Designing a minibinder against a Bradyrhizobium PilZ domain-containing protein

The target, a PilZ domain-containing protein from an unclassified Bradyrhizobium, possibly represented by just one domain, had the sequence: MALLFGRKSRSVRRRVNQDAWMSLEGDFAARKCTVVDISENGAKLKIEDPQFIRPQFRLKFSRTDHGRRCKVAWRKGLLLGVEFL

The starting binder, 93 residues long, was: GEKERKIVKELAALFKFLLENLVKGKGVSEKSFKNMLEQFKNDLEKLIERGRKDLAKELFERMKEARKKFPKISGSFKKILEEFLKELAKILQ

Predicted starting complex, target first:
Amino acid sequence: MALLFGRKSRSVRRRVNQDAWMSLEGDFAARKCTVVDISENGAKLKIEDPQFIRPQFRLKFSRTDHGRRCKVAWRKGLLLGVEFL
Amino acid sequence: GEKERKIVKELAALFKFLLENLVKGKGVSEKSFKNMLEQFKNDLEKLIERGRKDLAKELFERMKEARKKFPKISGSFKKILEEFLKELAKILQ
């Protein structure tokens, strides 16, 4: 859709509080986090020092999972908001 | 292969990002900083375990180049970082 109208609706978020991993390709630079909630378009993550997380990574729920590419949308306290790519 | 070489470039960029944010004063405990450095050591050792000590050496050289760009790192973080780089040098002997 090429129209210039903003959308305020968002995907339904499920509270999951589940362990997950952020990494580069494969298991390099793997770092554990908690997924607080998740939707079709993004997730809220909990992790220490979110200012040190690079802007893009793969989010995986298993160390052997391929995962999903995502980008950081915002950082606040111990929380990291991401959008799936 | 080419995939591991790309990973080396990404790891070096992540190390530079770590140092950049340290200098920006975003606040990190010494324990958290040491844990982040330990991850880089583990990744370097993983390269060696995969028979790619050549790439582990390349990663180390890129990390030393990145370190030179942040001369303002001081105090305990400077000491921790210097000890970390010396440890990597010993691993790569």
């Amino acid at each position: 859709m090429a129209l210039l109208f903003g959308r305020k609706s968002r995907s339904v978020r499920r509270r999951v509080n589940q362990d997950a991993w952020m990494s580069l390709e494969g298991d390099f630079a793997a770092r554990k986090c908690t997924v607080v909630d998740i939707s079709e378009n993004g997730a809220k993550l909990k992790i220490e020092d979110p200012q040190f997380i690079r802007p893009q990574f793969r989010l995986k729920f298993s160390r052997t999972d391929h995962g999903r590419r995502c980008k950081v949308a915002w950082r606040k306290g111990l929380l990291l908001g991401v959008e799936f790519l | 292969g080419e995939k591991e070489r790309k990973i080396v470039k990404e790891l070096a960029a992540l190390f530079k990002f770590l140092l950049e944010n340290l200098v920006k004063g975003k606040g990190v405990s010494e324990k958290s900083f040491k844990n982040m450095l330990e991850q880089f050591k583990n990744d370097l050792e993983k390269l060696i375990e995969r028979g790619r000590k050549d790439l582990a050496k390349e990663l180390f050289e890129r990390m030393k180049e990145a370190r030179k760009k942040f001369p303002k790192i001081s105090g305990s973080f400077k000491k921790i970082l210097e000890e970390f780089l010396k440890e990597l040098a010993k691993i790569l002997q």

The site on the target comprised a loop from Leu24 to Ala30, strand residue Arg31, loop residues Glu48, Asp49 and Arg54, and helical Gln51 and Phe52. The binder faced it with its first two helices and their connecting loop. All structures and binding changes described here were predicted, and none was measured. Each variant was built from and compared with the current lead, initially the starting binder.

1. E10D+A13E altered binder helix 1, where Glu10 rested against the target's Leu24 and Ala13 made no consistent contact. Predicted affinity was essentially unchanged, and the mutations were not kept. The shorter Asp10 only grazed target Leu24 and Arg54, Glu13 found no partner, and binder Lys46 lost its salt bridge to target Asp27. Those contacts appeared dispensable here.

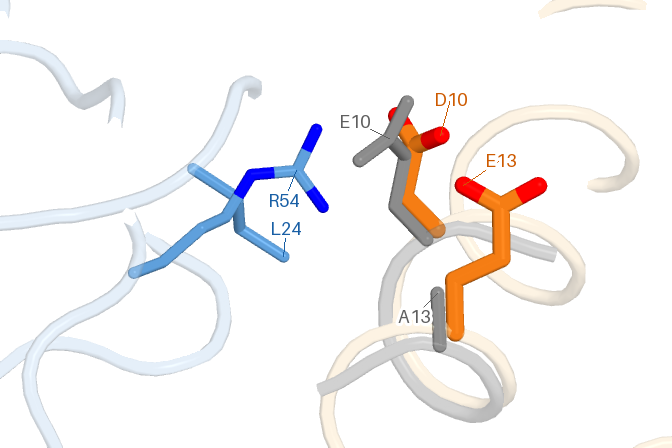
E10D+A13E beside target Leu24 and Arg54, with old side chains gray, new ones orange and target residues blue. Here and below, any dashes link polar atoms that lie close in one sampled model; some don't hold up in repeat predictions, and the text doesn't count them.

2. Q39M+D43L+K46N changed three residues of helix 2. Gln39 had touched target Ala29, Asp43 had hydrogen-bonded to the Ala29 backbone, and Lys46 had formed a salt bridge and a backbone hydrogen bond with target Asp27. The latter two also lay against target Phe28. Predicted binding was far weaker, and the binder could not be placed reliably. Leucine's side chain cannot hydrogen-bond and asparagine is uncharged, so the loop may have lost its polar anchors.

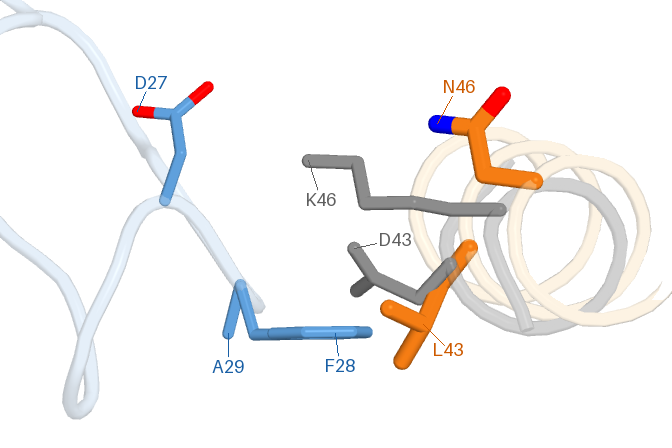
D43L+K46N laid onto the earlier pose, with target Asp27, Phe28 and Ala29.

3. G27L+Q39K replaced the binder's loop glycine, which skimmed target Asp49 and Phe52, and Gln39, the neighbor of target Ala29. The variant came out behind in the prediction. Leu27 made no lasting contact, while Lys39 lay against target Arg31. Pairing two positive charges may have been costly, as may stiffening the loop.

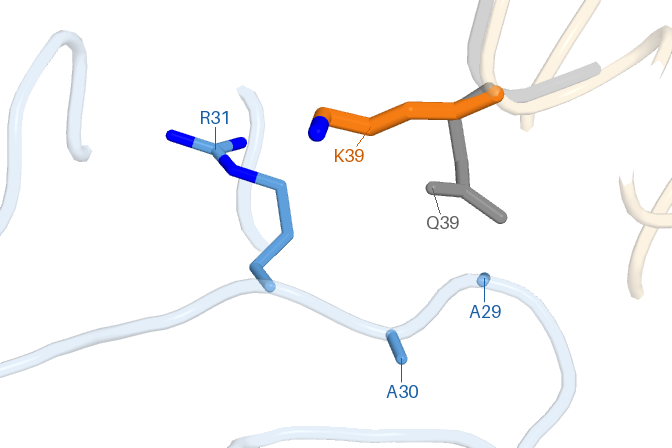
Q39K with target Ala29, Ala30 and Arg31.

4. In F17E+N21L+D43Y, the outgoing Phe17 had covered target Phe52, Ile53 and Arg54, Asn21 had touched Phe52, and Asp43 had bonded to the Ala29 backbone. Predicted affinity fell sharply, leaving no trustworthy model of the complex. A charge beside an aromatic patch and a bulky ring in place of aspartate were both plausible causes.

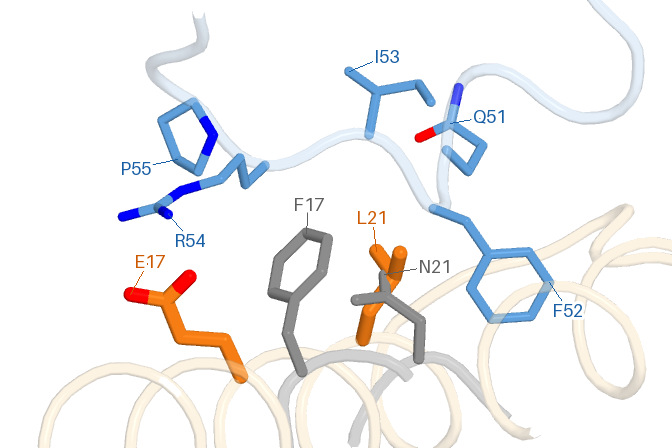
F17E+N21L near target residues Gln51 to Pro55.

5. N21M+V28E+K46M exchanged two binder residues bordering target Phe52, along with the lysine paired with target Asp27. These mutations were expected to hurt badly, and the binding position became uncertain. Glu28 would have brought a negative charge to a greasy contact near target Asp49, while Met46 could not form a salt bridge. Their effects could not be separated.

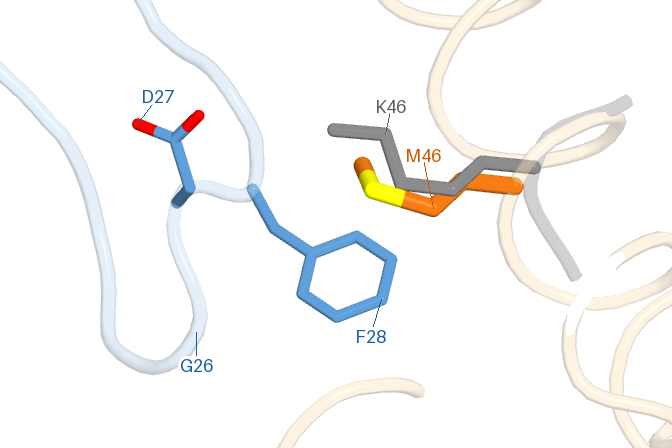
K46M with target Gly26, Asp27 and Phe28.

6. I7V+M36I shortened Ile7, which met target Phe28, and Met36, which spanned target Asp49 and Phe52. The variant was predicted to bind more weakly. Val7 still reached Phe28, and Ile36 kept Phe52 but traded Asp49 for Arg31. Binder Glu10 also left target Leu24. Branched isoleucine perhaps fitted less well than flexible methionine.

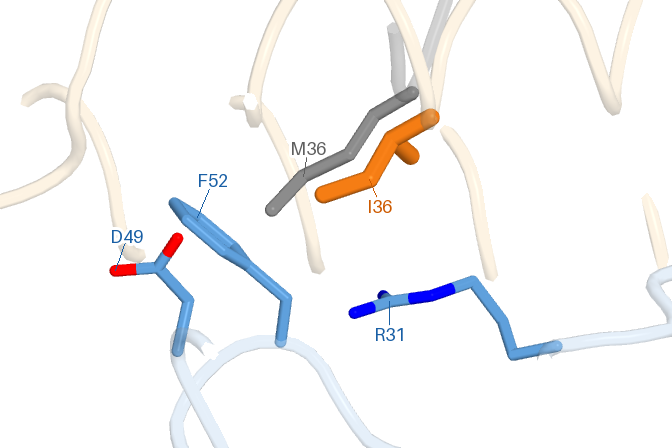
M36I among target Arg31, Asp49 and Phe52.

7. F17Y+S32H+D43M added a hydroxyl to the ring beside target Phe52 and replaced two hydrogen-bonding residues: Ser32, partner of target Asp49, and Asp43, partner of the Ala29 backbone. Predicted binding was much weaker, with no dependable arrangement of the chains. Disturbing polar contacts in two parts of the site may have been too much.

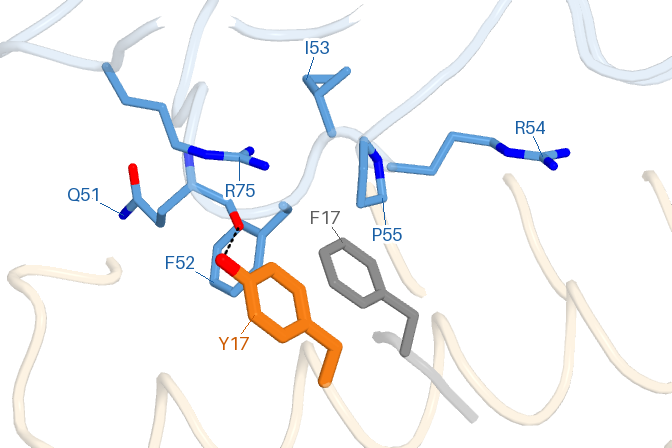
F17Y with target Gln51 to Pro55 and Arg75.

8. L14V+F17Q+L18I reworked the hydrophobic face of helix 1, where Leu14 met target Arg54, Phe17 covered Phe52 through Arg54, and Leu18 met Phe52. Predicted affinity fell. Val14 and Ile18 retained their partners and binder Lys26 gained Phe52, but Gln17 had no steady contact. Losing nonpolar cover at position 17 was a likely contributor.

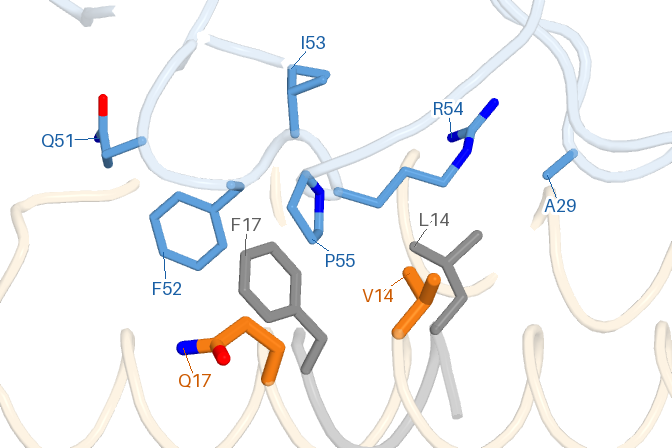
F17Q+L14V with target Ala29 and Gln51 to Pro55.

9. F17W+N21Y+L22K enlarged two binder residues that leaned on target Phe52 and put a charge at Leu22, which only brushed it. This combination was expected to hurt. Tyr21 held Phe52, but Trp17 merely grazed target Gln51 and Lys22 had no regular partner. Binder Leu11 lost target Leu24, and Met36 lost Asp49. The larger rings may have crowded the interface.

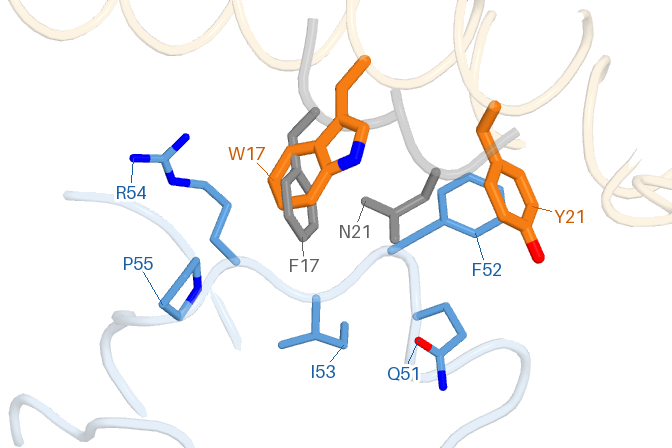
F17W+N21Y beside target Gln51 to Pro55.

10. E10H+L18K+G27F replaced Glu10, next to target Leu24, Leu18, against target Phe52, and Gly27, at the fringe of Asp49 and Phe52. The variant came out far behind in the prediction and could not be docked convincingly. Burying lysine against an aromatic ring was one possible cause, and crowding the binder's loop was another.

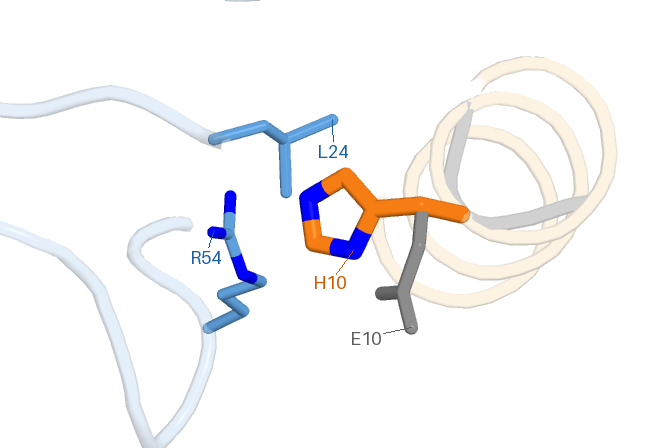
E10H laid onto the earlier pose, with target Leu24 and Arg54.

11. G27L+D43L put leucine at both the lightly contacting loop glycine and the aspartate bonded to target Ala29. Predicted affinity dropped steeply, and no reliable pose emerged. Variant 3 had carried G27L with a smaller penalty, which pointed toward the loss of Asp43. A backbone amide needs a hydrogen-bond acceptor, and leucine's side chain offers none.

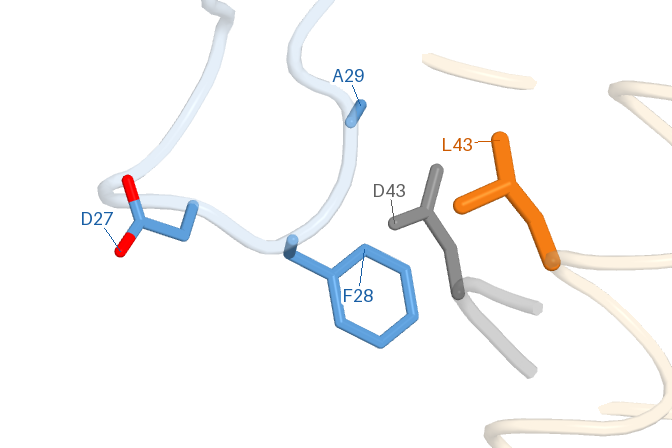
D43L with target Asp27, Phe28 and Ala29.

12. F17L+Q39M replaced the ring lying across target Phe52, Ile53 and Arg54, and the glutamine beside target Ala29. The variant was predicted to bind more tightly and became the current lead. Leu17 touched only Phe52, while Met39 reached both Ala29 and Arg31. Binder Leu14 gained Phe52, Ser32 hydrogen-bonded to target Glu48, Leu11 moved from Leu24 and Phe28 to Ala29, and Glu10 lost Leu24. A compact leucine may have let the helix settle differently, while methionine suited the nonpolar stem of Arg31. Since Q39M also appeared in variant 2, that loss probably arose from its companions.

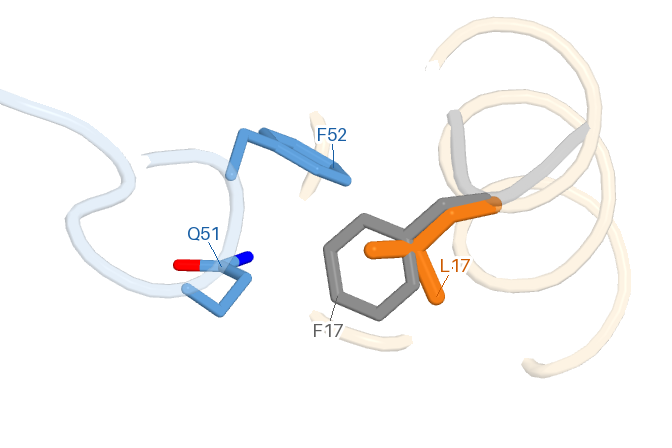
F17L with target Gln51 and Phe52, the old binder laid onto the new pose.

13. D43E+L47I made two conservative mutations at residues flanking target Phe28, of which Asp43 also bonded to the Ala29 backbone. Predicted binding was far weaker, and the complex had no well-defined geometry. Glutamate preserved the charge, so its extra length may have spoiled the hydrogen bond, although the branching of Ile47 could also have mattered.

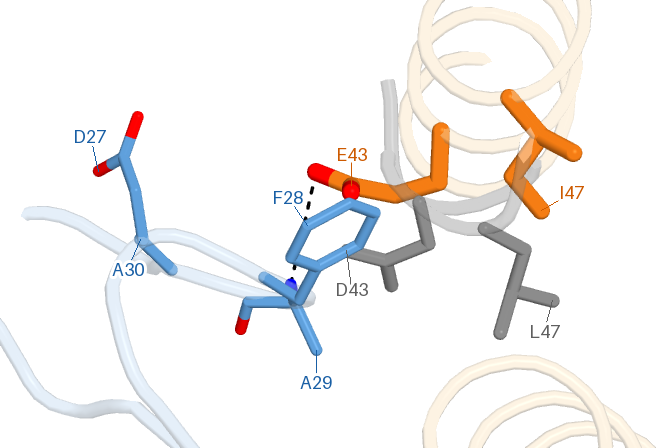
D43E+L47I along target Asp27 to Ala30.

14. L14Q+M39L+D43N changed the lead's Leu14, on target Phe52, Met39, on Ala29 and Arg31, and Asp43, on Phe28 and Ala29. Predicted affinity fell heavily, with no credible placement of the binder. Asparagine matches aspartate in size but is a weaker acceptor, and Gln14 made a hydrophobic contact polar. Either could have contributed.

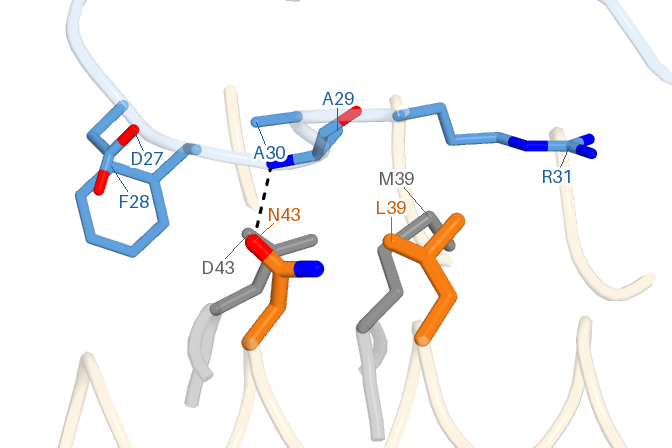
M39L+D43N along target Asp27 to Arg31.

15. K3V+I7V+L14I placed branched residues along helix 1, where Lys3 had no steady partner, Ile7 met target Phe28 and Leu14 met Phe52. Predicted binding was stronger, and this variant became the current lead. Val3 reached target Glu25, Val7 kept Phe28, and Ile14 rested on Arg54. Binder Glu10 regained target Leu24, while Met36 lost a contact with Arg31. The helix may have fitted more closely along the target's loop, but no single mutation could be credited, and I7V had also appeared in variant 6.

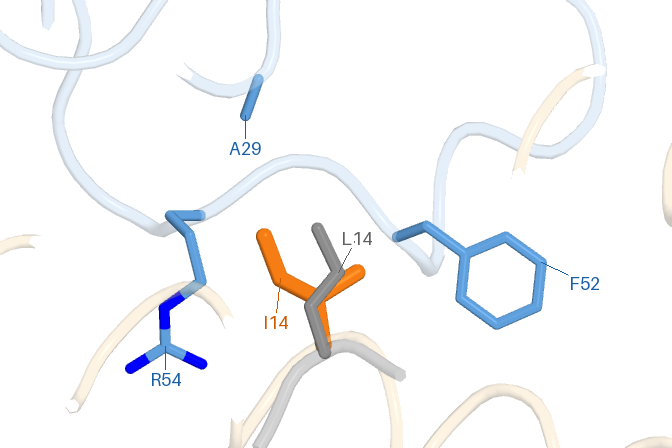
L14I with target Ala29, Phe52 and Arg54.

16. L81A+K86N changed two residues of binder helix 4, neither in regular contact with the target. Predicted affinity held about level, so the lead was retained. Ala81 and Asn86 likewise stayed clear of the target, which probably explained the lack of effect.

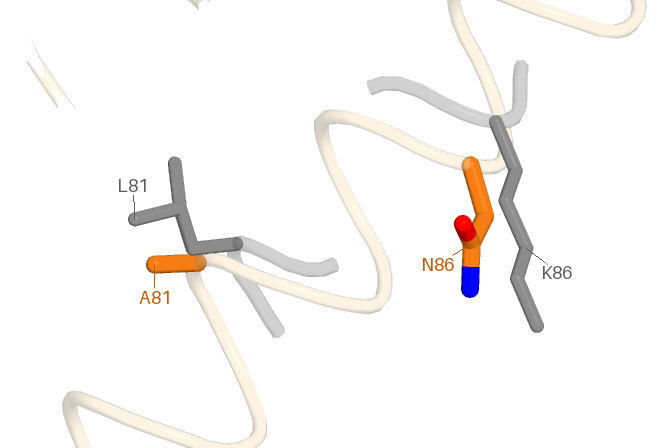
L81A+K86N, with no target residue close enough to be drawn.

The best design was variant 15, carrying K3V+I7V+L14I+F17L+Q39M. It was predicted to bind far more tightly than the starting binder, through a confidently modelled interface. Its sequence was: GEVERKVVKELAAIFKLLLENLVKGKGVSEKSFKNMLEMFKNDLEKLIERGRKDLAKELFERMKEARKKFPKISGSFKKILEEFLKELAKILQ

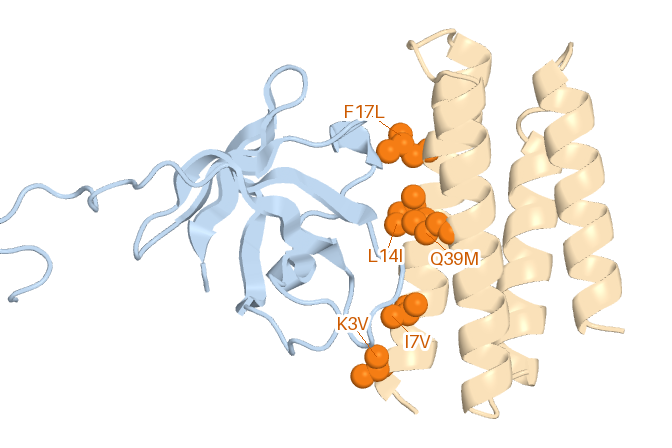
The final complex, with the target pale blue, the binder pale orange and side chains differing from the start as orange spheres.

The predictions favored a binder that enclosed two target phenylalanines. Phe28 was surrounded by binder Glu4, Val7, Asp43, Lys46, Leu47 and Arg50, and Phe52 by Leu17, Leu18, Asn21, Val28 and Met36. Moderate-sized nonpolar side chains suited much of the interface: leucine at 17, methionine at 39 against target Ala29 and Arg31, and valine at 3 and isoleucine at 14 against target Glu25 and Arg54.

Polar contacts completed the modelled fit. Binder Asp43 bonded to the target's Ala29 backbone, Lys46 to Asp27, Arg50 to the Gly26 backbone and Ser32 to Asp49, while Glu10 formed a salt bridge with Arg54. The strongest case was for keeping aspartate at 43, since every variant replacing it fell far behind, although it was never changed alone. The predictions also argued against combinations that put charges or larger rings beside target Phe52, lysine beside target Arg31, or bulk at binder Gly27.